# Nanobody variants against a loop and its flanking strands on RlpA

The nanobody covers a short, exposed loop and the neighbouring β-strands of the bacterial endolytic peptidoglycan transglycosylase RlpA. This surface offers a leucine, accessible backbone groups and a rim of charged side chains.

The target sequence is: MRIALTLLASLLLGACASQDVVDPQGYRAEGQASWYGAKHHGRKTASGERFDQNALTAAHRQLPFGTRVKVTNLRNGKQVAVRINDRGPYSRGRLIDVSRAAAEQLDMLRQGVAPVRIEALDD

The starting nanobody is: QLQLVESGGGLVQAGGSLRLSCTASGSQDWMGWFRQGPGKEREFVASIISDGGSTYYVDSVKGRFTISRDNAKNTLYLQMNSLKSEDTAVYYCAARPAGSVNNDDHWGKGTRVTVSS

Backbone model:
């Protein structure tokens, strides 16, 4: 399909293409996770929802808001499902920022960062 | 109940190779190897996710160790090449049972690896 080829070419030329929302179906990626500090609690996220450090939520650069994502800490195998409600992180090498509650379930609070695999859930 | 049985440890000269095995008695979606050297805390070595085969290694073993899995036999392997005396440790298999949010820890009894110089 011409539209599909255009999107594929845009992804291959990525630096020039729109960095809009990606298709969550079948999405998976690996990278570094970090977690939001307490200073962020109550601040408005990019979705307009206020950040609640006790909710299982996360920031991602391109997944649609509302997407549920399974996060696996590659160092210990701990897992948590989070809902994307914010944008970022934009630092090189960072894939996802999770809430404090999610970081606690991933056993990553002390380290501050963890290598993760994320995968979008079909629900 | 998830049970893990390691094997393949032994004495090997520096520069040599060993392959460790860990057979699981249940379903899991993450497995890993940890080790504990003399007088040291237990440390992460390598892990693998059962679907998609994503692997992760601690820097000190990259290029020397390969983690792999035989899903039909429900068995995890650690191929250890170019062994060094600092690789001497008891090696433990770890797993998390299959399920979207199950974080229960499951460990094997360990298998001893000794690297002589």
């Amino acid at each position: 399909m011409r539209i599909a080829l255009t999107l594929l070419a845009s992804l291959l030329l990525g630096a020039c293409a729109s960095q809009d929302v990606v298709d969550p179906q079948g999405y998976r990626a690996e990278g570094q996770a970090s977690w939001y500090g307490a200073k962020h609690h109550g601040r408005k996220t990019a979705s307009g929802e206020r950040f609640d450090q006790n909710a299982l939520t996360a920031a991602h650069r391109q997944l649609p808001f509302g997407t549920r994502v399974k996060v696996t800490n590659l160092r210990n195998g701990k897992q948590v499902a989070v809902r994307i409600n914010d944008r970022g992180p934009y630092s090189r090498g960072r894939l996802i920022d999770v809430s404090r509650a999610a970081a606690e379930q991933l056993d990553m609070l002390r380290q501050g960062v963890a290598p993760v695999r994320i995968e979008a859930l079909d629900d | 109940q998830l049970q893990l049985v390691e094997s393949g440890g032994g004495l090997v000269q520096a520069g040599g190779s060993l392959r460790l095995s860990c057979t699981a008695s249940g379903s899991q979606d993450w497995m890993g190897w940890f080790r504990q050297g003399p007088g040291k805390e237990r440390e992460f070595v390598a892990s693998i996710i059962s679907d998609g085969g994503s692997t992760y290694y601690v820097d000190s073993v990259k290029g020397r160790f390969t983690i792999s899995r035989d899903n039909a036999k429900n068995t995890l392997y650690l191929q250890m090449n170019s062994l060094k005396s600092e690789d001497t440790a008891v090696y433990y298999c770890a797993a998390r049972p299959a399920g979207s949010v199950n974080n229960d820890d499951h460990w094997g009894k360990g298998t001893r690896v000794t690297v002589s110089s």

All structures and outcomes here are computed rather than measured, so read every effect on binding as a prediction. Numbering is sequential along each chain and follows no antibody scheme.

The target loop runs from Leu74 to Asn76. At the start, binder residues Trp30, Ser47 and Arg96 hydrogen-bond to its backbone, while Phe44, Ile49 and Tyr56 pack around it. Each mutant is made from, and compared with, the current lead, initially the starting nanobody.

## p.Ile49Trp

The p.Ile49Trp mutant ranks far worse than the start. Ile49 fits against target Thr72, Leu74 and Arg117, whereas tryptophan leaves the nanobody without a reliable placement. The indole is probably too large for this space.

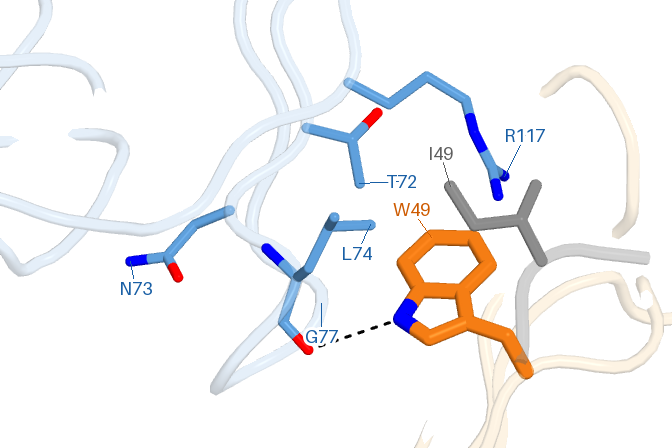
The p.Ile49Trp site, with the old side chain gray, the new one orange and target residues, including Thr72, Leu74 and Arg117, blue. In every panel, a dashed line is a polar contact in that particular model; the text goes by what most predictions agree on, which may be fewer bonds.

## p.Arg96Phe

With p.Arg96Phe, in CDR3, the design ranks worse. Arg96 hydrogen-bonds to the backbone of target Asn76 and lies against Gly77. Phenylalanine removes a positive charge near target Lys78, but it cannot donate that bond, which may explain why its docking is uncertain.

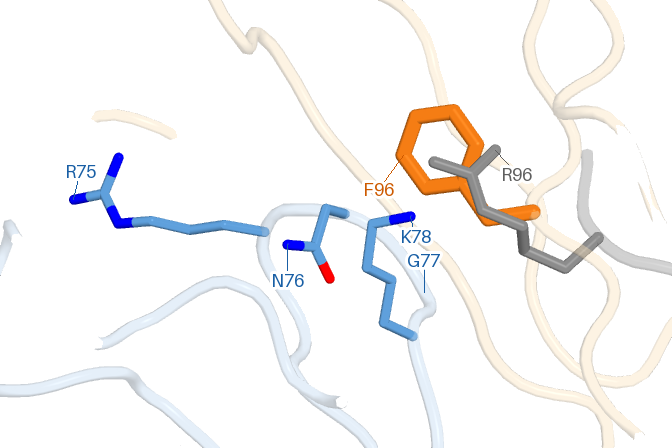
The p.Arg96Phe mutant laid onto the earlier pose, beside target Asn76, Gly77 and Lys78.

## p.Asp29Tyr

The CDR1 mutation p.Asp29Tyr ranks better and gives a new current lead. Asp29 forms a salt bridge with target Lys70; tyrosine instead rests on target Thr72 and Gln79 and hydrogen-bonds to Glu119. A broad ring with a polar tip seems to outweigh the loss of both the salt bridge and a backbone hydrogen bond from binder Asp51 to target Arg117.

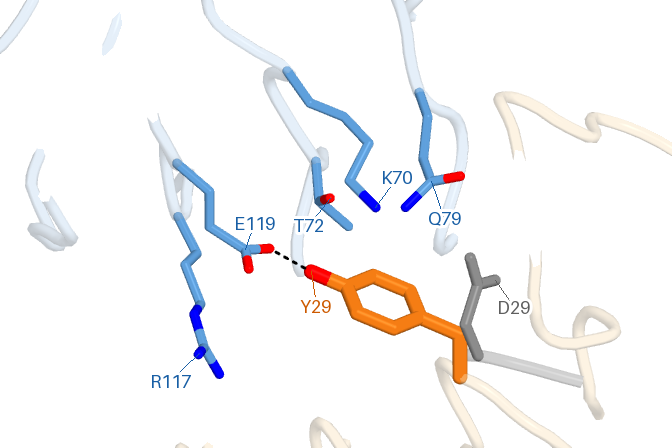
The p.Asp29Tyr site with target Lys70, Thr72, Gln79 and Glu119.

## p.Ser54Thr

Adding p.Ser54Thr in CDR2 makes the design rank better, so the current lead now carries Tyr29 and Thr54. Serine hydrogen-bonds to target Glu30. Threonine keeps that bond, also bonds to target Arg117, and packs against Glu30 and Leu74. Its methyl group plausibly adds packing without sacrificing the hydroxyl. Elsewhere, binder Tyr29 gains contact with target Lys70.

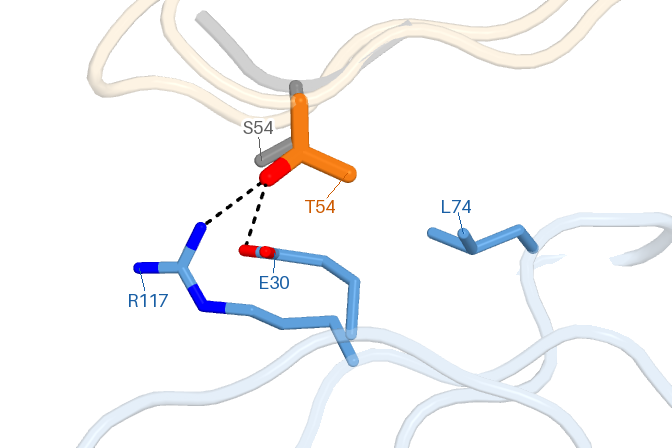
The p.Ser54Thr site with target Glu30, Leu74 and Arg117.

## p.Val101Thr

In CDR3, p.Val101Thr ranks far worse than the current lead. Valine leans on target Gln79, and with threonine no convincing complex emerges. The two side chains are nearly the same shape, so the likely cost is a hydroxyl where nonpolar packing is preferred.

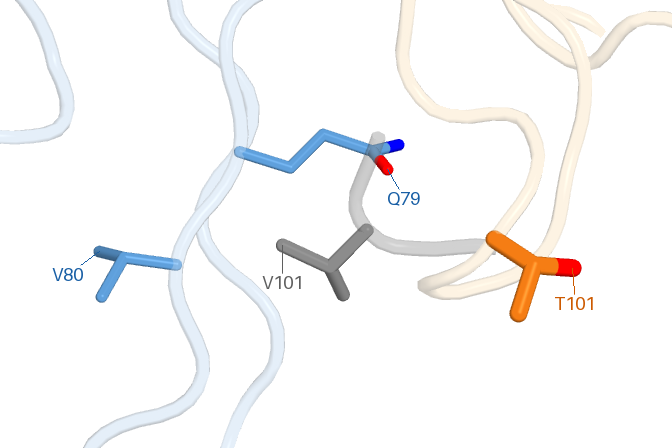
The p.Val101Thr mutant laid onto the earlier pose, near target Gln79 and Val80.

## p.Val101His

At the same position, p.Val101His also ranks far worse. Histidine loses valine's contact with target Gln79 and finds no stable partner. The nanobody shifts, separating binder Tyr29, Asp51 and Thr54 from target Lys70, Arg28 and Leu74, respectively. Both substitutions suggest a need for a compact, nonpolar side chain.

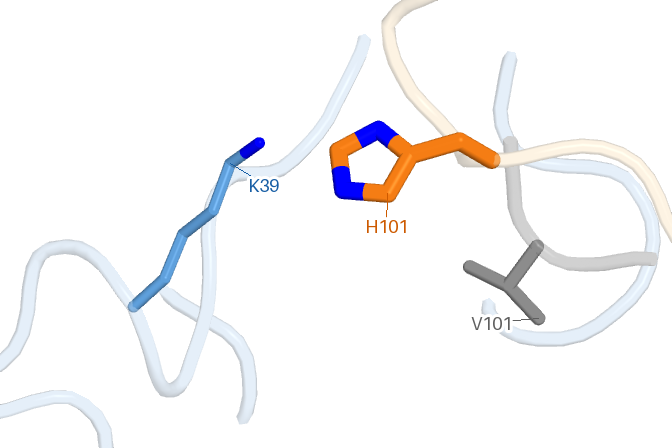
The p.Val101His site with target Lys39, the old binder laid onto the new pose.

## p.Tyr29Gln

The design ranks far worse with p.Tyr29Gln. In the current lead, Tyr29 lies across target Lys70, Thr72 and Glu119 and hydrogen-bonds to the last. The glutamine mutant cannot be placed with confidence, perhaps because a flexible amide is a poor substitute for the ring's flat surface.

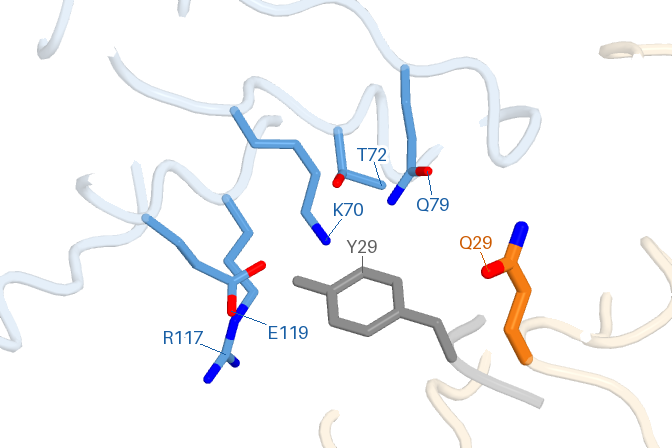
The p.Tyr29Gln site with target Lys70, Thr72 and Glu119.

## p.Tyr29Asp

Restoring the starting residue through p.Tyr29Asp ranks far worse. The pose moves, and aspartate only grazes target Lys70, replacing none of tyrosine's contacts with Thr72 and Glu119. This again points to the value of the ring.

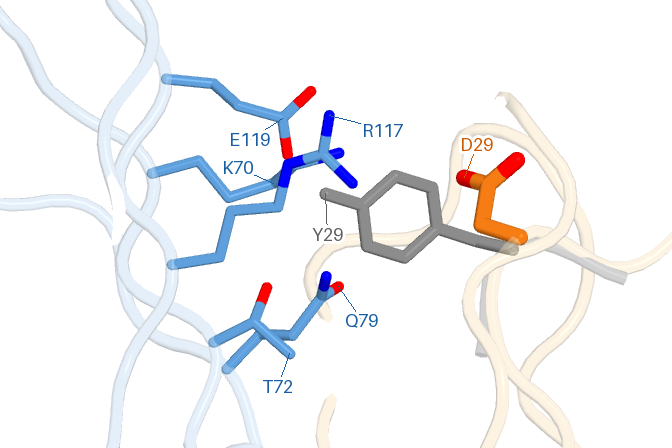
The p.Tyr29Asp site with target Lys70, Thr72 and Glu119.

## p.Ser100Phe

A far worse ranking follows p.Ser100Phe in CDR3. Serine only brushes target Gln79, yet the phenylalanine mutant has no well-defined binding mode. So slight a contact explains little; the ring may crowd the interface or alter the CDR3 conformation.

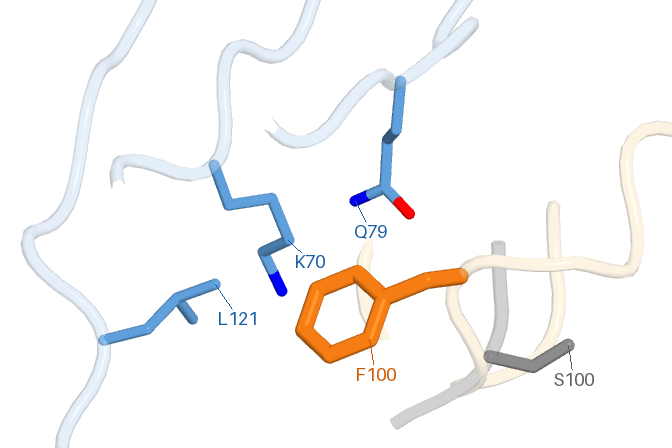
The p.Ser100Phe mutant laid onto the earlier pose, near target Lys70, Gln79 and Leu121.

## p.Asn103Arg

Further along CDR3, p.Asn103Arg ranks far worse. Asn103 sits against target Lys78 and hydrogen-bonds to the backbone of Gln79. Arginine yields no dependable pose, and its length and positive charge may both be awkward beside that lysine.

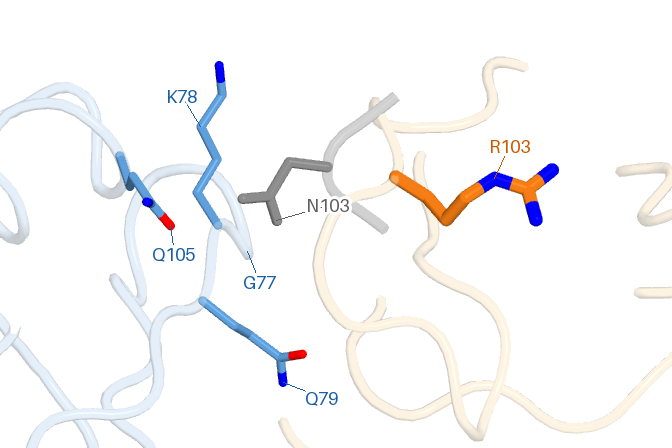
The p.Asn103Arg mutant laid onto the earlier pose, near target Lys78, Gln79 and Gln105.

## p.Asn103Gly

The p.Asn103Gly mutant likewise ranks far worse. Glycine has no side chain to offer target Lys78 or Gln79, and the docking is again unresolved. Since both larger and smaller residues fare badly, asparagine probably supplies a specific polar fit or helps shape CDR3.

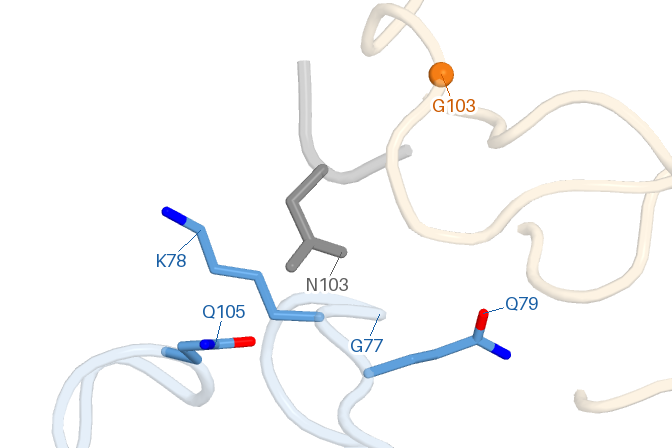
The p.Asn103Gly mutant laid onto the earlier pose, near target Lys78, Gln79 and Gln105.

## p.Tyr56Thr

Just beyond Thr54, p.Tyr56Thr leaves the design ranking far worse. Tyr56 covers target Leu74, Arg75 and Pro115. Threonine is presumably too short to span this patch, and the nanobody has no clear placement.

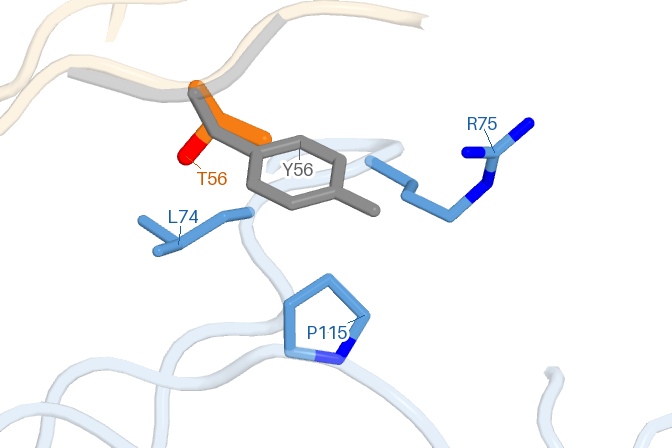
The p.Tyr56Thr mutant laid onto the earlier pose, beside target Leu74, Arg75 and Pro115.

## p.Trp30Asn

Back in CDR1, p.Trp30Asn ranks far worse. Trp30 hydrogen-bonds to the backbone of target Leu74 while lying against Asn76 and Gly77. Asparagine gives no credible complex. Although it can donate a hydrogen bond, it probably lacks the indole's reach and packing area.

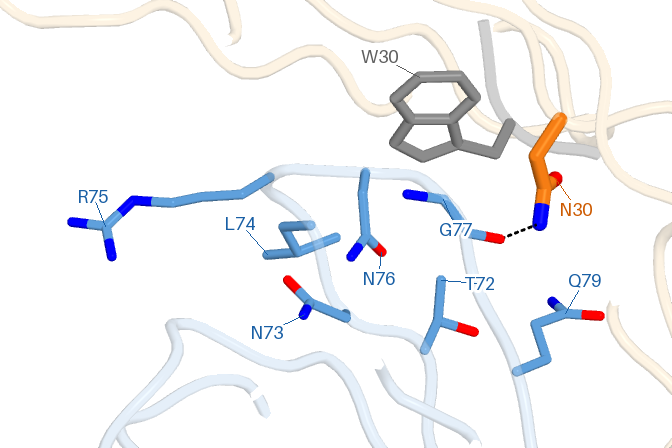
The p.Trp30Asn site with target Leu74, Asn76, Gly77 and their neighbours.

## p.Ile49Leu

The conservative p.Ile49Leu ranks about level with the current lead and is not kept. Isoleucine now contacts only target Leu74, while leucine also reaches Arg117. That gain may be offset elsewhere: binder Tyr29 leaves target Lys70, Asp51 loses its salt bridge to target Arg28, and Thr54 loses its hydrogen bond to target Glu30.

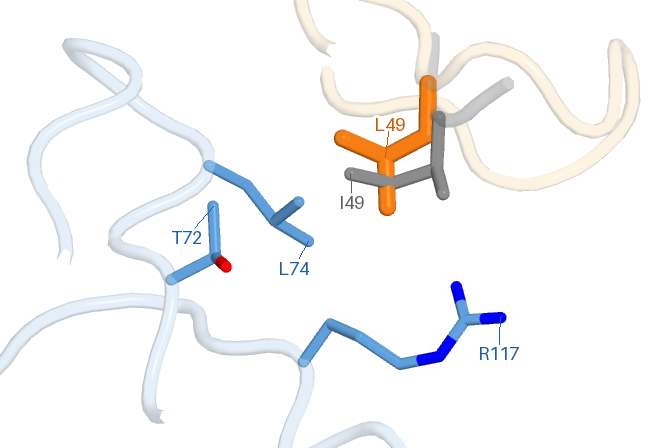
The p.Ile49Leu site with target Thr72, Leu74 and Arg117.

## p.Arg96Glu

The charge reversal p.Arg96Glu ranks far worse. Arginine's hydrogen bond to the target Asn76 backbone and its packing against Gly77 give way to an uncertain pose. Glutamate might seem suited to nearby target Lys78, but like phenylalanine it lacks a side-chain donor, which appears to matter more.

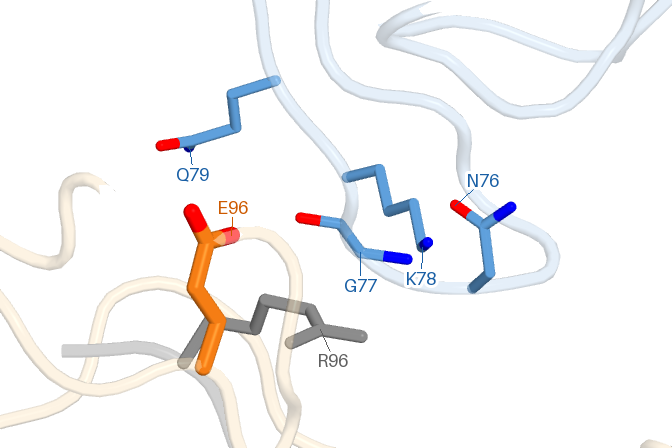
The p.Arg96Glu mutant laid onto the earlier pose, beside target Asn76, Gly77 and Lys78.

## p.Asp105Pro

Near the end of CDR3, p.Asp105Pro ranks better and joins Tyr29 and Thr54 in the current lead. Asp105 pairs with target Lys78 in the starting design but by now has no persistent target contact, and proline has none either. Binder Tyr29 rearranges, giving up its packing against target Lys70 and Thr72 and its bond to Glu119 to rest on Gly77 and hydrogen-bond to that backbone. Direct contacts do not explain the gain; proline may restrain CDR3 in a favorable shape.

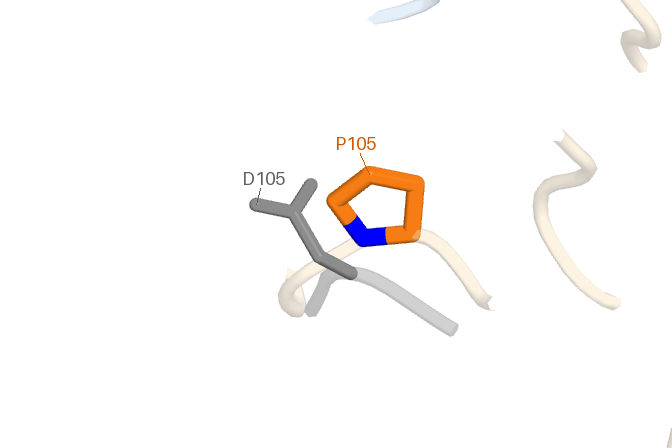
The p.Asp105Pro site, with no target residue close enough to be drawn.

## p.Asp51Thr

The ranking is essentially unchanged by p.Asp51Thr in CDR2, so aspartate stays. Asp51 forms salt bridges with target Arg28 and Arg117 but sits near the like-charged Glu119. Threonine instead hydrogen-bonds to target Arg117 through its backbone and side chain. The new bonds and reduced repulsion may balance the lost salt bridges.

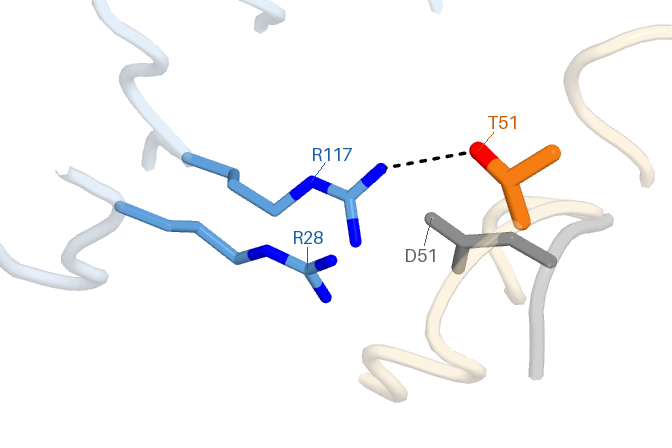
The p.Asp51Thr site with target Arg28 and Arg117.

## The design with p.Asp29Tyr, p.Ser54Thr and p.Asp105Pro

The best design overall combines these three mutations. It ranks far better than the start, and its interface is confidently predicted. In this model binder Asn102, rather than Asn103, lies against target Lys78 and bonds to the Gln79 backbone.

Its sequence is: QLQLVESGGGLVQAGGSLRLSCTASGSQYWMGWFRQGPGKEREFVASIISDGGTTYYVDSVKGRFTISRDNAKNTLYLQMNSLKSEDTAVYYCAARPAGSVNNDPHWGKGTRVTVSS

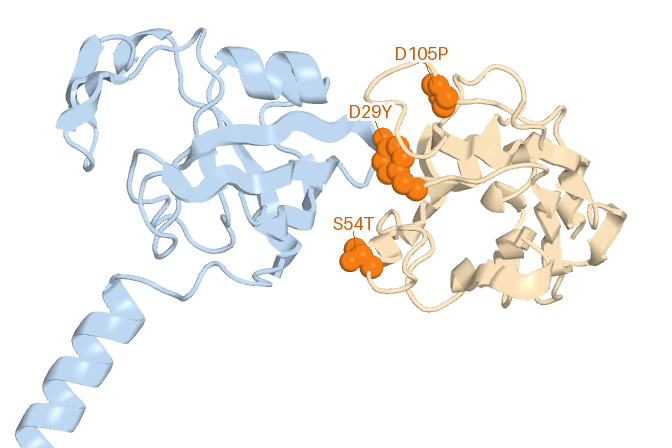
The whole final complex, with RlpA pale blue, the nanobody pale orange and the side chains that differ from the start as orange spheres.

## What RlpA wants from a binder

The predictions favor a binder that hydrogen-bonds to the target backbone from Leu74 to Gln79 and surrounds those bonds with packing. On the nanobody, Tyr29, Trp30, Ser47, Arg96 and Asn102 supply the bonds, while Phe44 and Tyr56 cover target Arg75. Large aromatics are preferred at binder positions 29, 30 and 56, and arginine's long donor side chain at 96.

Around this core, the models favor threonine at binder position 54, valine at 101, asparagine at 103 and proline at 105, the last two possibly for loop shape. Position 49 accepts isoleucine or leucine, and position 51 can meet target Arg117 with aspartate or threonine.

The predictions argue against bulky rings at binder positions 49 and 100, polar residues at 101, and small polar replacements for the aromatics at 29, 30 and 56. They also disfavor giving up a backbone hydrogen bond at 96 or ring packing at 29 for a charge that merely complements a nearby target lysine.